The target was NADPH-dependent 7-cyano-7-deazaguanine reductase.

Target sequence: MKDKQKILEVFPNPQPDRDYTIIHTSPEFTSVCPKTGQPDFAIIDLEYIPDEVCVELKSYKFYLGSYRNDGIYFEAVTNNILNDLVAVLQPRYIKITANWNPRGGISSVVIVEHTK

Starting minibinder: QLNYVQLVRRLAQADSRAERLRYFEQIRRIIEERARRRANGEPDDDDDDYYLSFYYSAEELIAFYEQFV

Folding the sequences together gives this model.
């Protein structure tokens, strides 16, 4: 939902004259499978090169937590996270890697990227 | 020497089951210690305040990570 995007807070990039990579790993992401109602669990890796702003980490934690009751497919939630971070950060580069728990014996990794 | 977040990242990236099991066992110990501290009323670190412990037991969190082994 677009309201989740408002949870994200930012602060000024302290070194805008140099490209550098920030990696945040979120070990405890969960949402709900829309077909079964069972919880889905993922390890979310955010990698980005900031432009004007960086994401504030407590707000990012709360943002990810806001999905816990959402019935949403792996592909949709991973793309939504990318889209919200792009809209808020306008980063030079961003990649989200979501390592999802196995379903039906199939392990899924969803990787989404955006370059400015 | 790896912290919780580093261990979880290594679990997700590990190439062999032996490595995944080693990282998982360390993750399990950390989750169990967090649960023990909370049962004893010890204060939580903000860096350890991950929302799943609000909604899932230590056993359920451990089971989620075990699926990656």
């Amino acid at each position: 939902m677009k309201d989740k995007q408002k949870i994200l807070e930012v602060f000024p990039n302290p070194q805008p004259d140099r490209d550098y990579t920030i990696i945040h790993t979120s070990p405890e992401f969960t949402s709900v499978c829309p077909k079964t109602g069972q919880p889905d669990f993922a390890i979310i890796d955010l990698e980005y090169i900031p432009d004007e702003v960086c994401v504030e980490l407590k707000s990012y934690k709360f943002y990810l937590g806001s999905y816990r009751n959402d019935g949403i497919y792996f592909e949709a939630v991973t793309n939504n996270i990318l889209n919200d971070l792009v809209a808020v950060l306008q980063p030079r580069y961003i990649k989200i890697t979501a390592n999802w728990n196995p379903r039906g014996g199939i392990s899924s990794v969803v990787i989404v990227e955006h370059t400015k | 020497q790896l912290n919780y977040v580093q261990l979880v990242r290594r679990l997700a990236q590990a190439d062999s089951r032996a490595e995944r099991l080693r990282y998982f066992e360390q993750i399990r110990r950390i989750i169990e210690e967090r649960a023990r501290r909370r049962a004893n009323g010890e204060p939580d670190d903000d860096d350890d305040d991950y929302y799943l412990s609000f909604y899932y037991s230590a056993e359920e969190l451990i089971a989620f990570y075990e699926q990656f082994v």

All structures and effects on binding were predicted computationally rather than measured.

The first step combined F54K and Y65F. Binder Phe54 had no steady target contact, while Tyr65 lay against target Ile43 and hydrogen-bonded to the Pro27 backbone. Predicted affinity increased, and this design became the parent, the running best on which further edits were made. Lys54 made no lasting contact, Phe65 met target Phe41, and binder Leu52 gained a backbone hydrogen bond to target Glu28. Aromatic packing may have repaid the lost hydroxyl, although neither edit was tested alone.

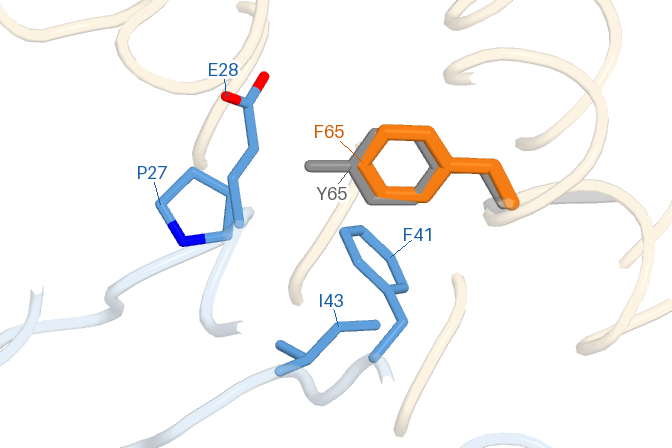
Y65F, with the old side chain in gray, the new in orange, and target Pro27, Glu28, Phe41 and Ile43 in blue. Dashes in these pictures mark polar contacts in a single prediction; a bond that most other predictions lack is treated as absent in the text.

V5L and R9V altered the first helix, where Val5 touched target Thr25 and Pro27, and Arg9 touched Thr25 and formed a salt bridge with target Asp45. The modelled interaction became much weaker. The binder could not be placed reliably, perhaps because the charge pair was gone or leucine crowded the site.

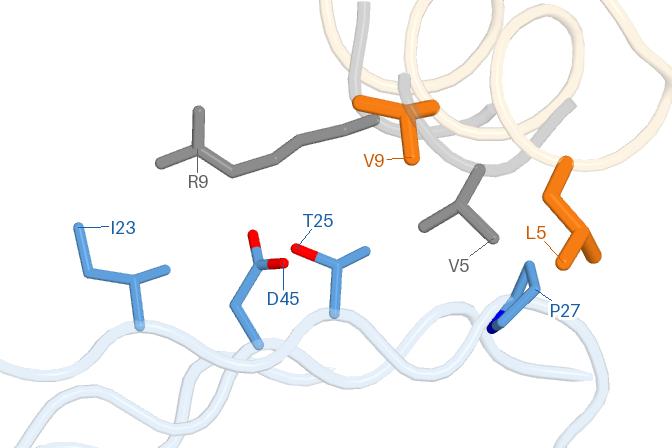
R9V and V5L with target Ile23, Thr25, Pro27 and Asp45.

Next came D47E and F68H. Loop residue Asp47 only grazed target Lys61, whereas Phe68, in the fourth helix, lay among target Phe41, Ile43, Asn99, Trp100 and Asn101. The variant underperformed in silico. Glu47 had no steady partner, and His68 kept only target Ile43 and Asn99, suggesting that a smaller, more polar ring covered this patch poorly.

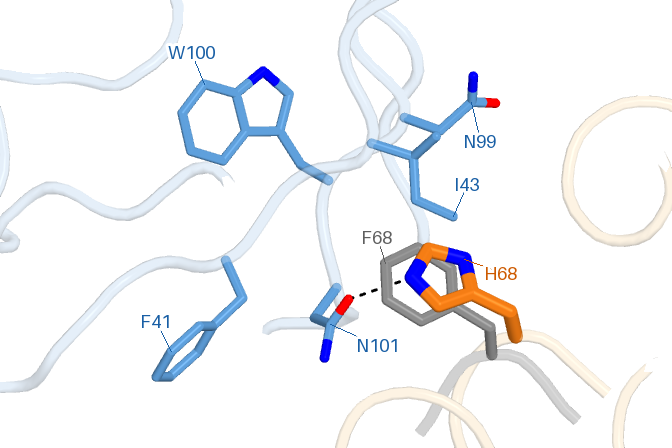
F68H with target Phe41, Ile43, Asn99, Trp100 and Asn101.

R9Y and Q67R replaced the arginine paired with target Asp45 and a glutamine that skimmed target Asn101, Pro102 and Arg103. Predicted affinity fell sharply, and no dependable complex emerged. Tyrosine cannot form a salt bridge, which again implicated the loss of Arg9, though Q67R may have contributed.

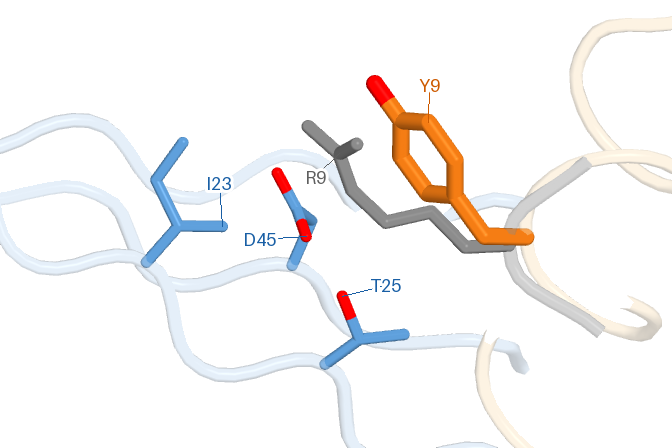
R9Y beside target Ile23, Thr25 and Asp45.

In the fourth helix, L61E and F65V changed two residues resting on target Phe41, with Leu61 also touching target Glu28. The modelled interaction weakened. Glu61 put a negative charge near Glu28, and Val65 made no steady contact, so repulsion and lost packing were both plausible causes.

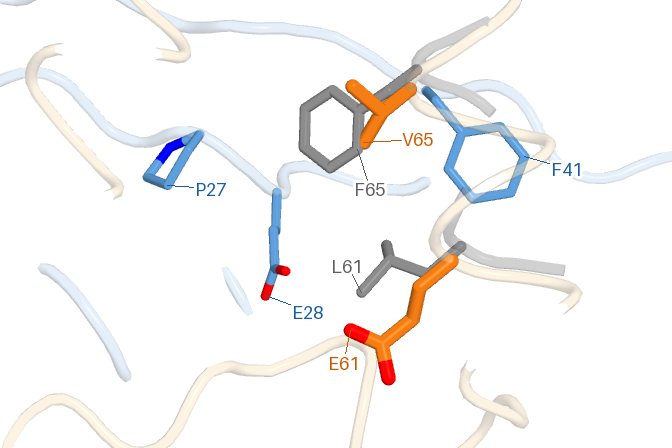
L61E and F65V with target Pro27, Glu28 and Phe41.

The next step paired A12E with D49T. Binder Ala12 sat against target Ile43 and Asn99, and Asp49 brushed target Glu28. Predicted affinity decreased. Thr49 had no stable contact, while Glu12 hydrogen-bonded to Asn99 but approached target Asp45, whose like charge probably outweighed that gain.

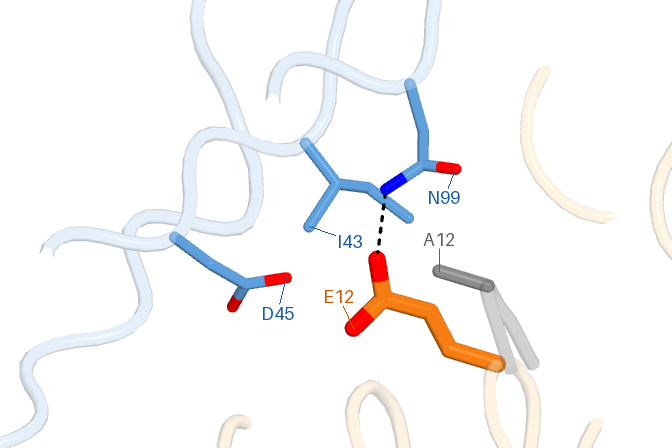
A12E with target Ile43, Asp45 and Asn99.

Y55I and L61A shortened the third helix's Tyr55, which lay against target Arg68, and Leu61, which touched target Glu28 and Phe41. The design underperformed badly in silico and had no reliable placement. Loss of packing at either site was a possible cause.

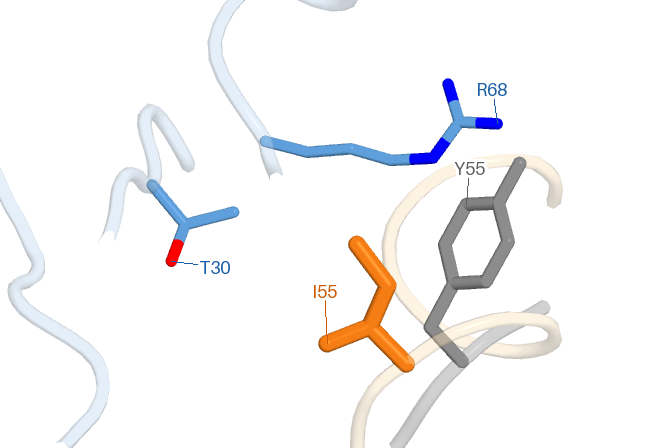
Y55I near target Thr30 and Arg68.

Y50H and F65L replaced a loop tyrosine at the edge of target Glu28 and the ring on target Phe41. The modelled interaction got weaker. Both new residues kept those contacts, which therefore explained little, although binder Asp48 lost its salt bridge to target Lys61.

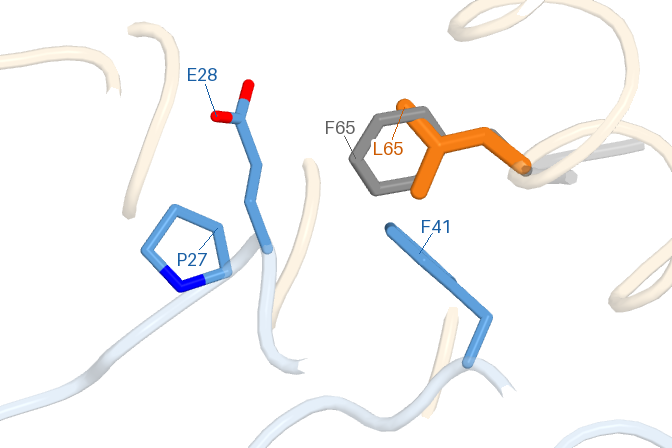
F65L with target Pro27, Glu28 and Phe41.

L52Y and Q67L followed. Binder Leu52 touched target Glu28, Thr30 and Phe41 and made the backbone bond to Glu28, while Gln67 was peripheral. Predicted affinity dropped. Leu67 reached target Pro102, but Tyr52 scarcely met Glu28, and the backbone bond passed to binder Ser53. The bulkier ring appeared to have shifted the third helix.

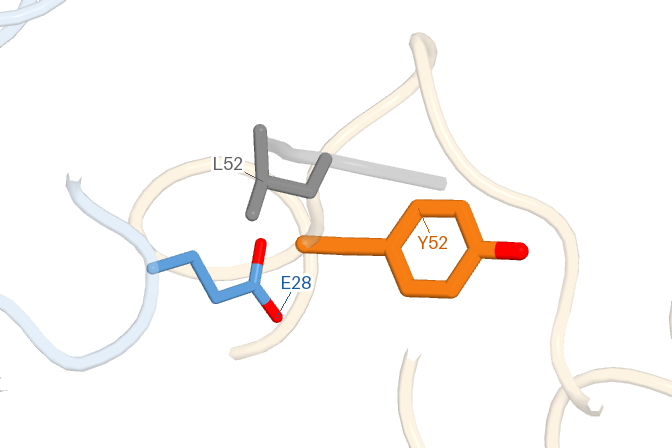
L52Y and target Glu28, with the old binder laid onto the new pose.

A12V and F64L changed the alanine on target Ile43 and Asn99 and the phenylalanine on target Pro39 and Phe41. Predicted affinity was essentially unchanged, and the parent was retained. Val12 kept both partners and Leu64 kept Phe41, suggesting some tolerance for nonpolar substitutions. The bridge from binder Asp48 to target Lys61 vanished here too, so its loss alone was unlikely to explain other results.

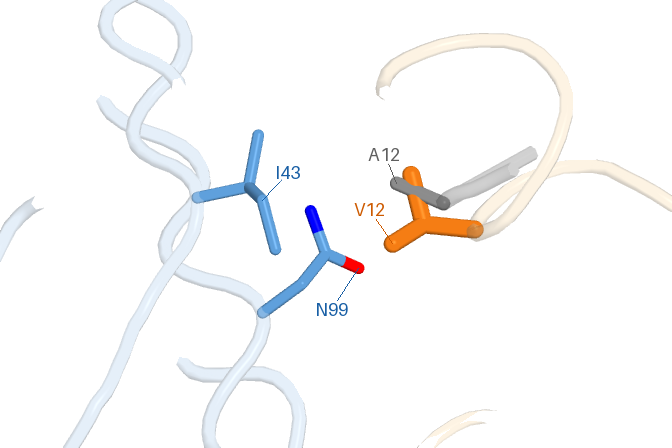
A12V against target Ile43 and Asn99.

R34Y and F68I altered a second-helix arginine that grazed target Glu28 and the ring spanning target Phe41, Ile43 and Asn99 to Asn101. The modelled interaction weakened greatly. Tyr34 made no steady contact and Ile68 reached only Ile43, so hydrophobicity apparently could not substitute for a broad ring.

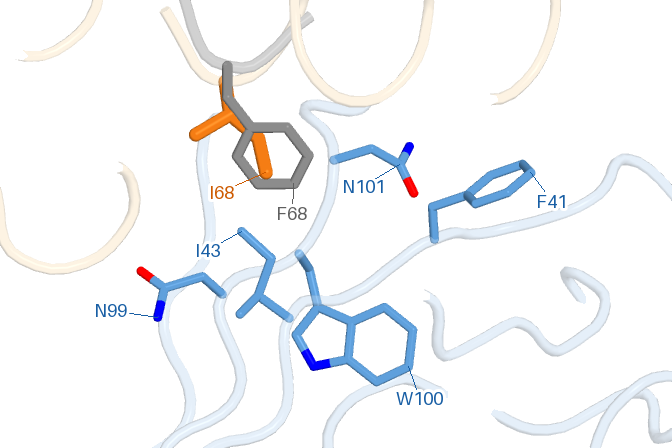
F68I with target Phe41, Ile43, Asn99, Trp100 and Asn101.

L52F and F68R replaced the leucine on target Glu28, Thr30 and Phe41 together with that same ring. A large decrease in predicted affinity followed, leaving the binding mode unresolved. Extra bulk at position 52 and charge at position 68 could each have been responsible.

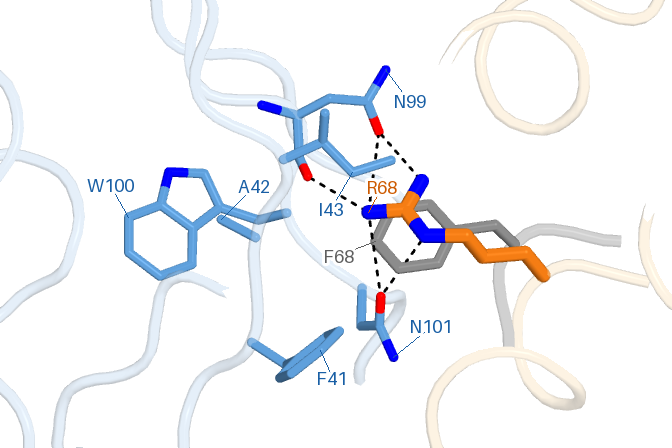
F68R with target Phe41 to Ile43 and Asn99 to Asn101.

R34K and F65W revisited the arginine near target Glu28 and the phenylalanine on target Phe41. In silico, the variant underperformed by a wide margin. Lys34 had no steady partner, and Trp65 lay on target Pro27 and Ile43 instead of Phe41. Binder Ala12, Leu61 and Phe64 also lost contacts, as though the indole had displaced its neighbours.

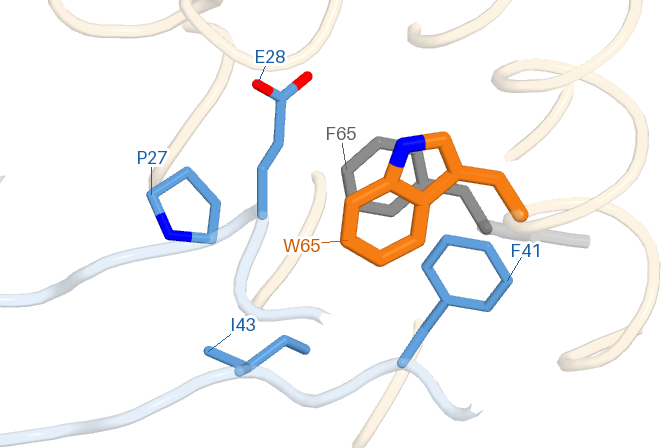
F65W among target Pro27, Glu28, Phe41 and Ile43.

V8A and L61I changed the valine on target Pro27 and Ile43 and the leucine on target Glu28 and Phe41. This design outperformed the parent in silico and replaced it. Ala8 kept both contacts, Ile61 only brushed Glu28, and binder Tyr56 and Phe65 gained target Pro39 and Ile43, respectively. Together, the edits may have let the helices settle closer.

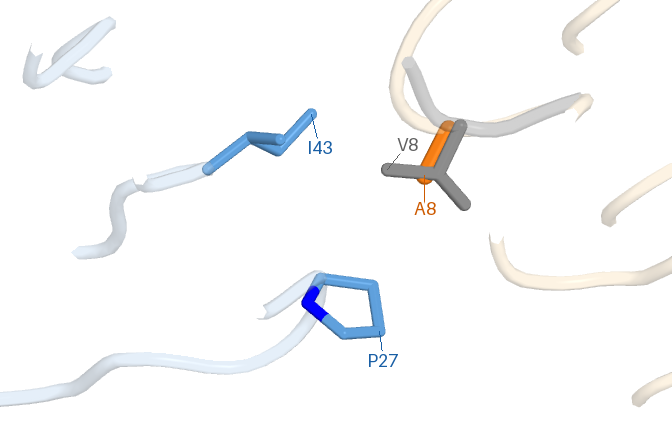
V8A against target Pro27 and Ile43.

A8L and F64W enlarged the alanine on target Pro27 and Ile43 and the ring on target Pro39 and Phe41. Predicted affinity decreased steeply. Trp64 met target Phe41, Ala42 and Asn101, but Leu8 kept only Pro27, binder Ala12 lost Ile43, and binder Phe65 lost Phe41. Either larger side chain could have wedged the surfaces apart.

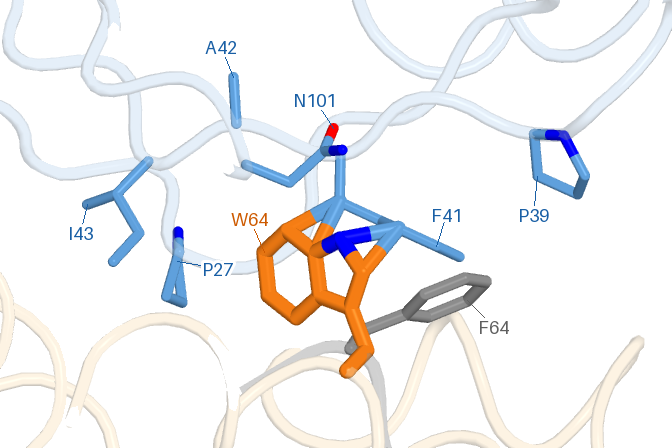
F64W with target residues including Pro39, Phe41, Ala42 and Asn101.

F64W was then paired with Q67G, where the parent's Phe64 touched target Pro39 and Phe41 and its Gln67 touched target Asn101. The modelled interaction grew stronger, and both edits were carried forward. Trp64 kept those partners and added packing and a backbone hydrogen bond with Asn101, which Gly67 hardly touched. This suggested that Leu8 had been the liability in the preceding step, though glycine may also have made room for tryptophan.

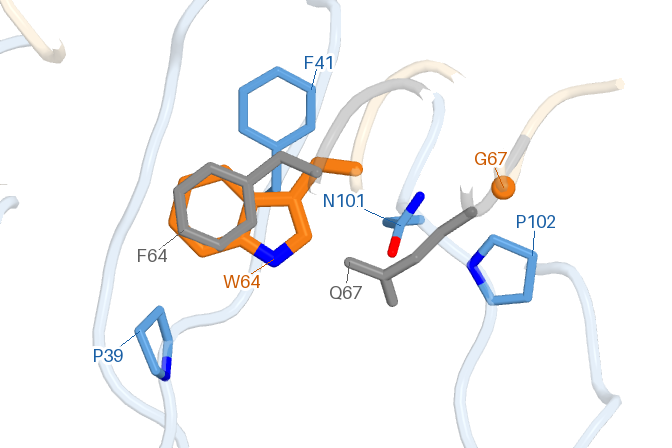
F64W and Q67G with target Pro39, Phe41, Asn101 and Pro102.

A8V and F68Y changed the alanine on target Pro27 and Ile43 and the ring on target Phe41, Ile43 and Asn99 to Asn101. The variant roughly matched the parent in silico and was not kept. Both positions held their contacts, and Tyr68 added target Pro102 and hydrogen bonds to the Asn99 and Asn101 backbone. The cost of burying a hydroxyl, or of restoring valine, may have cancelled any gain.

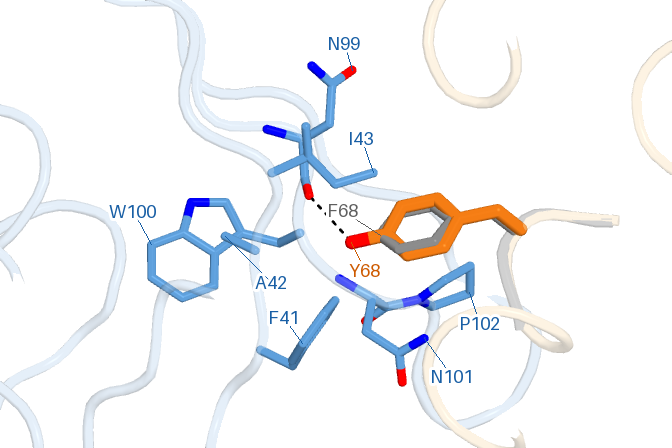
F68Y with target Phe41 to Ile43 and Asn99 to Pro102.

A8K and F68Y replaced the same alanine and ring, which flanked target Ile43. Predicted affinity fell far below the parent's, and no trustworthy pose was found. Only position 8 differed from the preceding variant, which singled out lysine, probably too long and charged for the nonpolar surface of target Pro27 and Ile43.

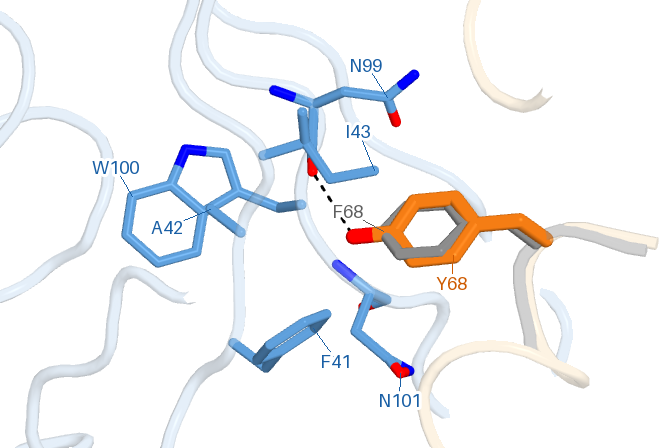
F68Y with target Phe41 to Ile43 and Asn99 to Asn101.

The best design came from the sixteenth step and carried V8A, F54K, L61I, F64W, Y65F and Q67G. Its interface was confidently modelled, and its predicted affinity was far above that of the start.

Final sequence: QLNYVQLARRLAQADSRAERLRYFEQIRRIIEERARRRANGEPDDDDDDYYLSKYYSAEEIIAWFEGFV

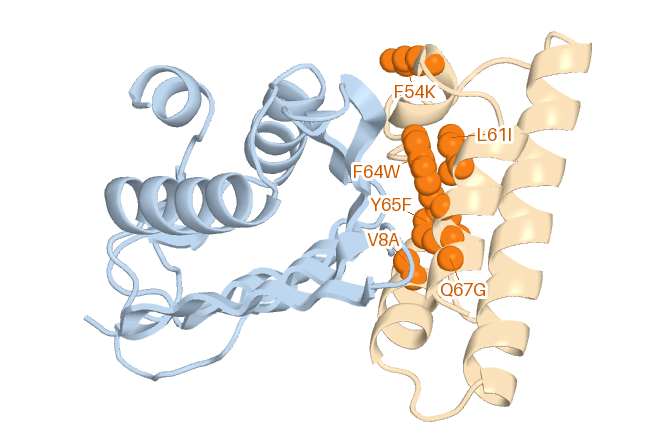
The final complex, with the target in pale blue, the binder in pale orange and the changed side chains as orange spheres.

The predictions favored a binder that covered target Phe41, Ile43 and their neighbours with aromatic rings: tryptophan at position 64 (alongside Gly67), phenylalanine at 65, and phenylalanine or possibly tyrosine at 68. On the first helix they favored small nonpolar residues at 8 and 12, with Arg9 facing target Asp45. Binder Leu52 against target Glu28, Tyr55 against target Arg68, and a branched nonpolar residue at 61 also appeared worth keeping. Binder Tyr4 and Val5 covered target Pro27, while Asp47 and Asp49 paired with target Lys58 and Lys61, though the value of these contacts was not isolated. Since edits came in pairs, most of these preferences remained inferences. The changes to avoid, on the same evidence, were acidic side chains near target Glu28 or Asp45, long residues at binder position 8, rings at 52, tryptophan or aliphatic residues at 65, and smaller or charged residues at 68.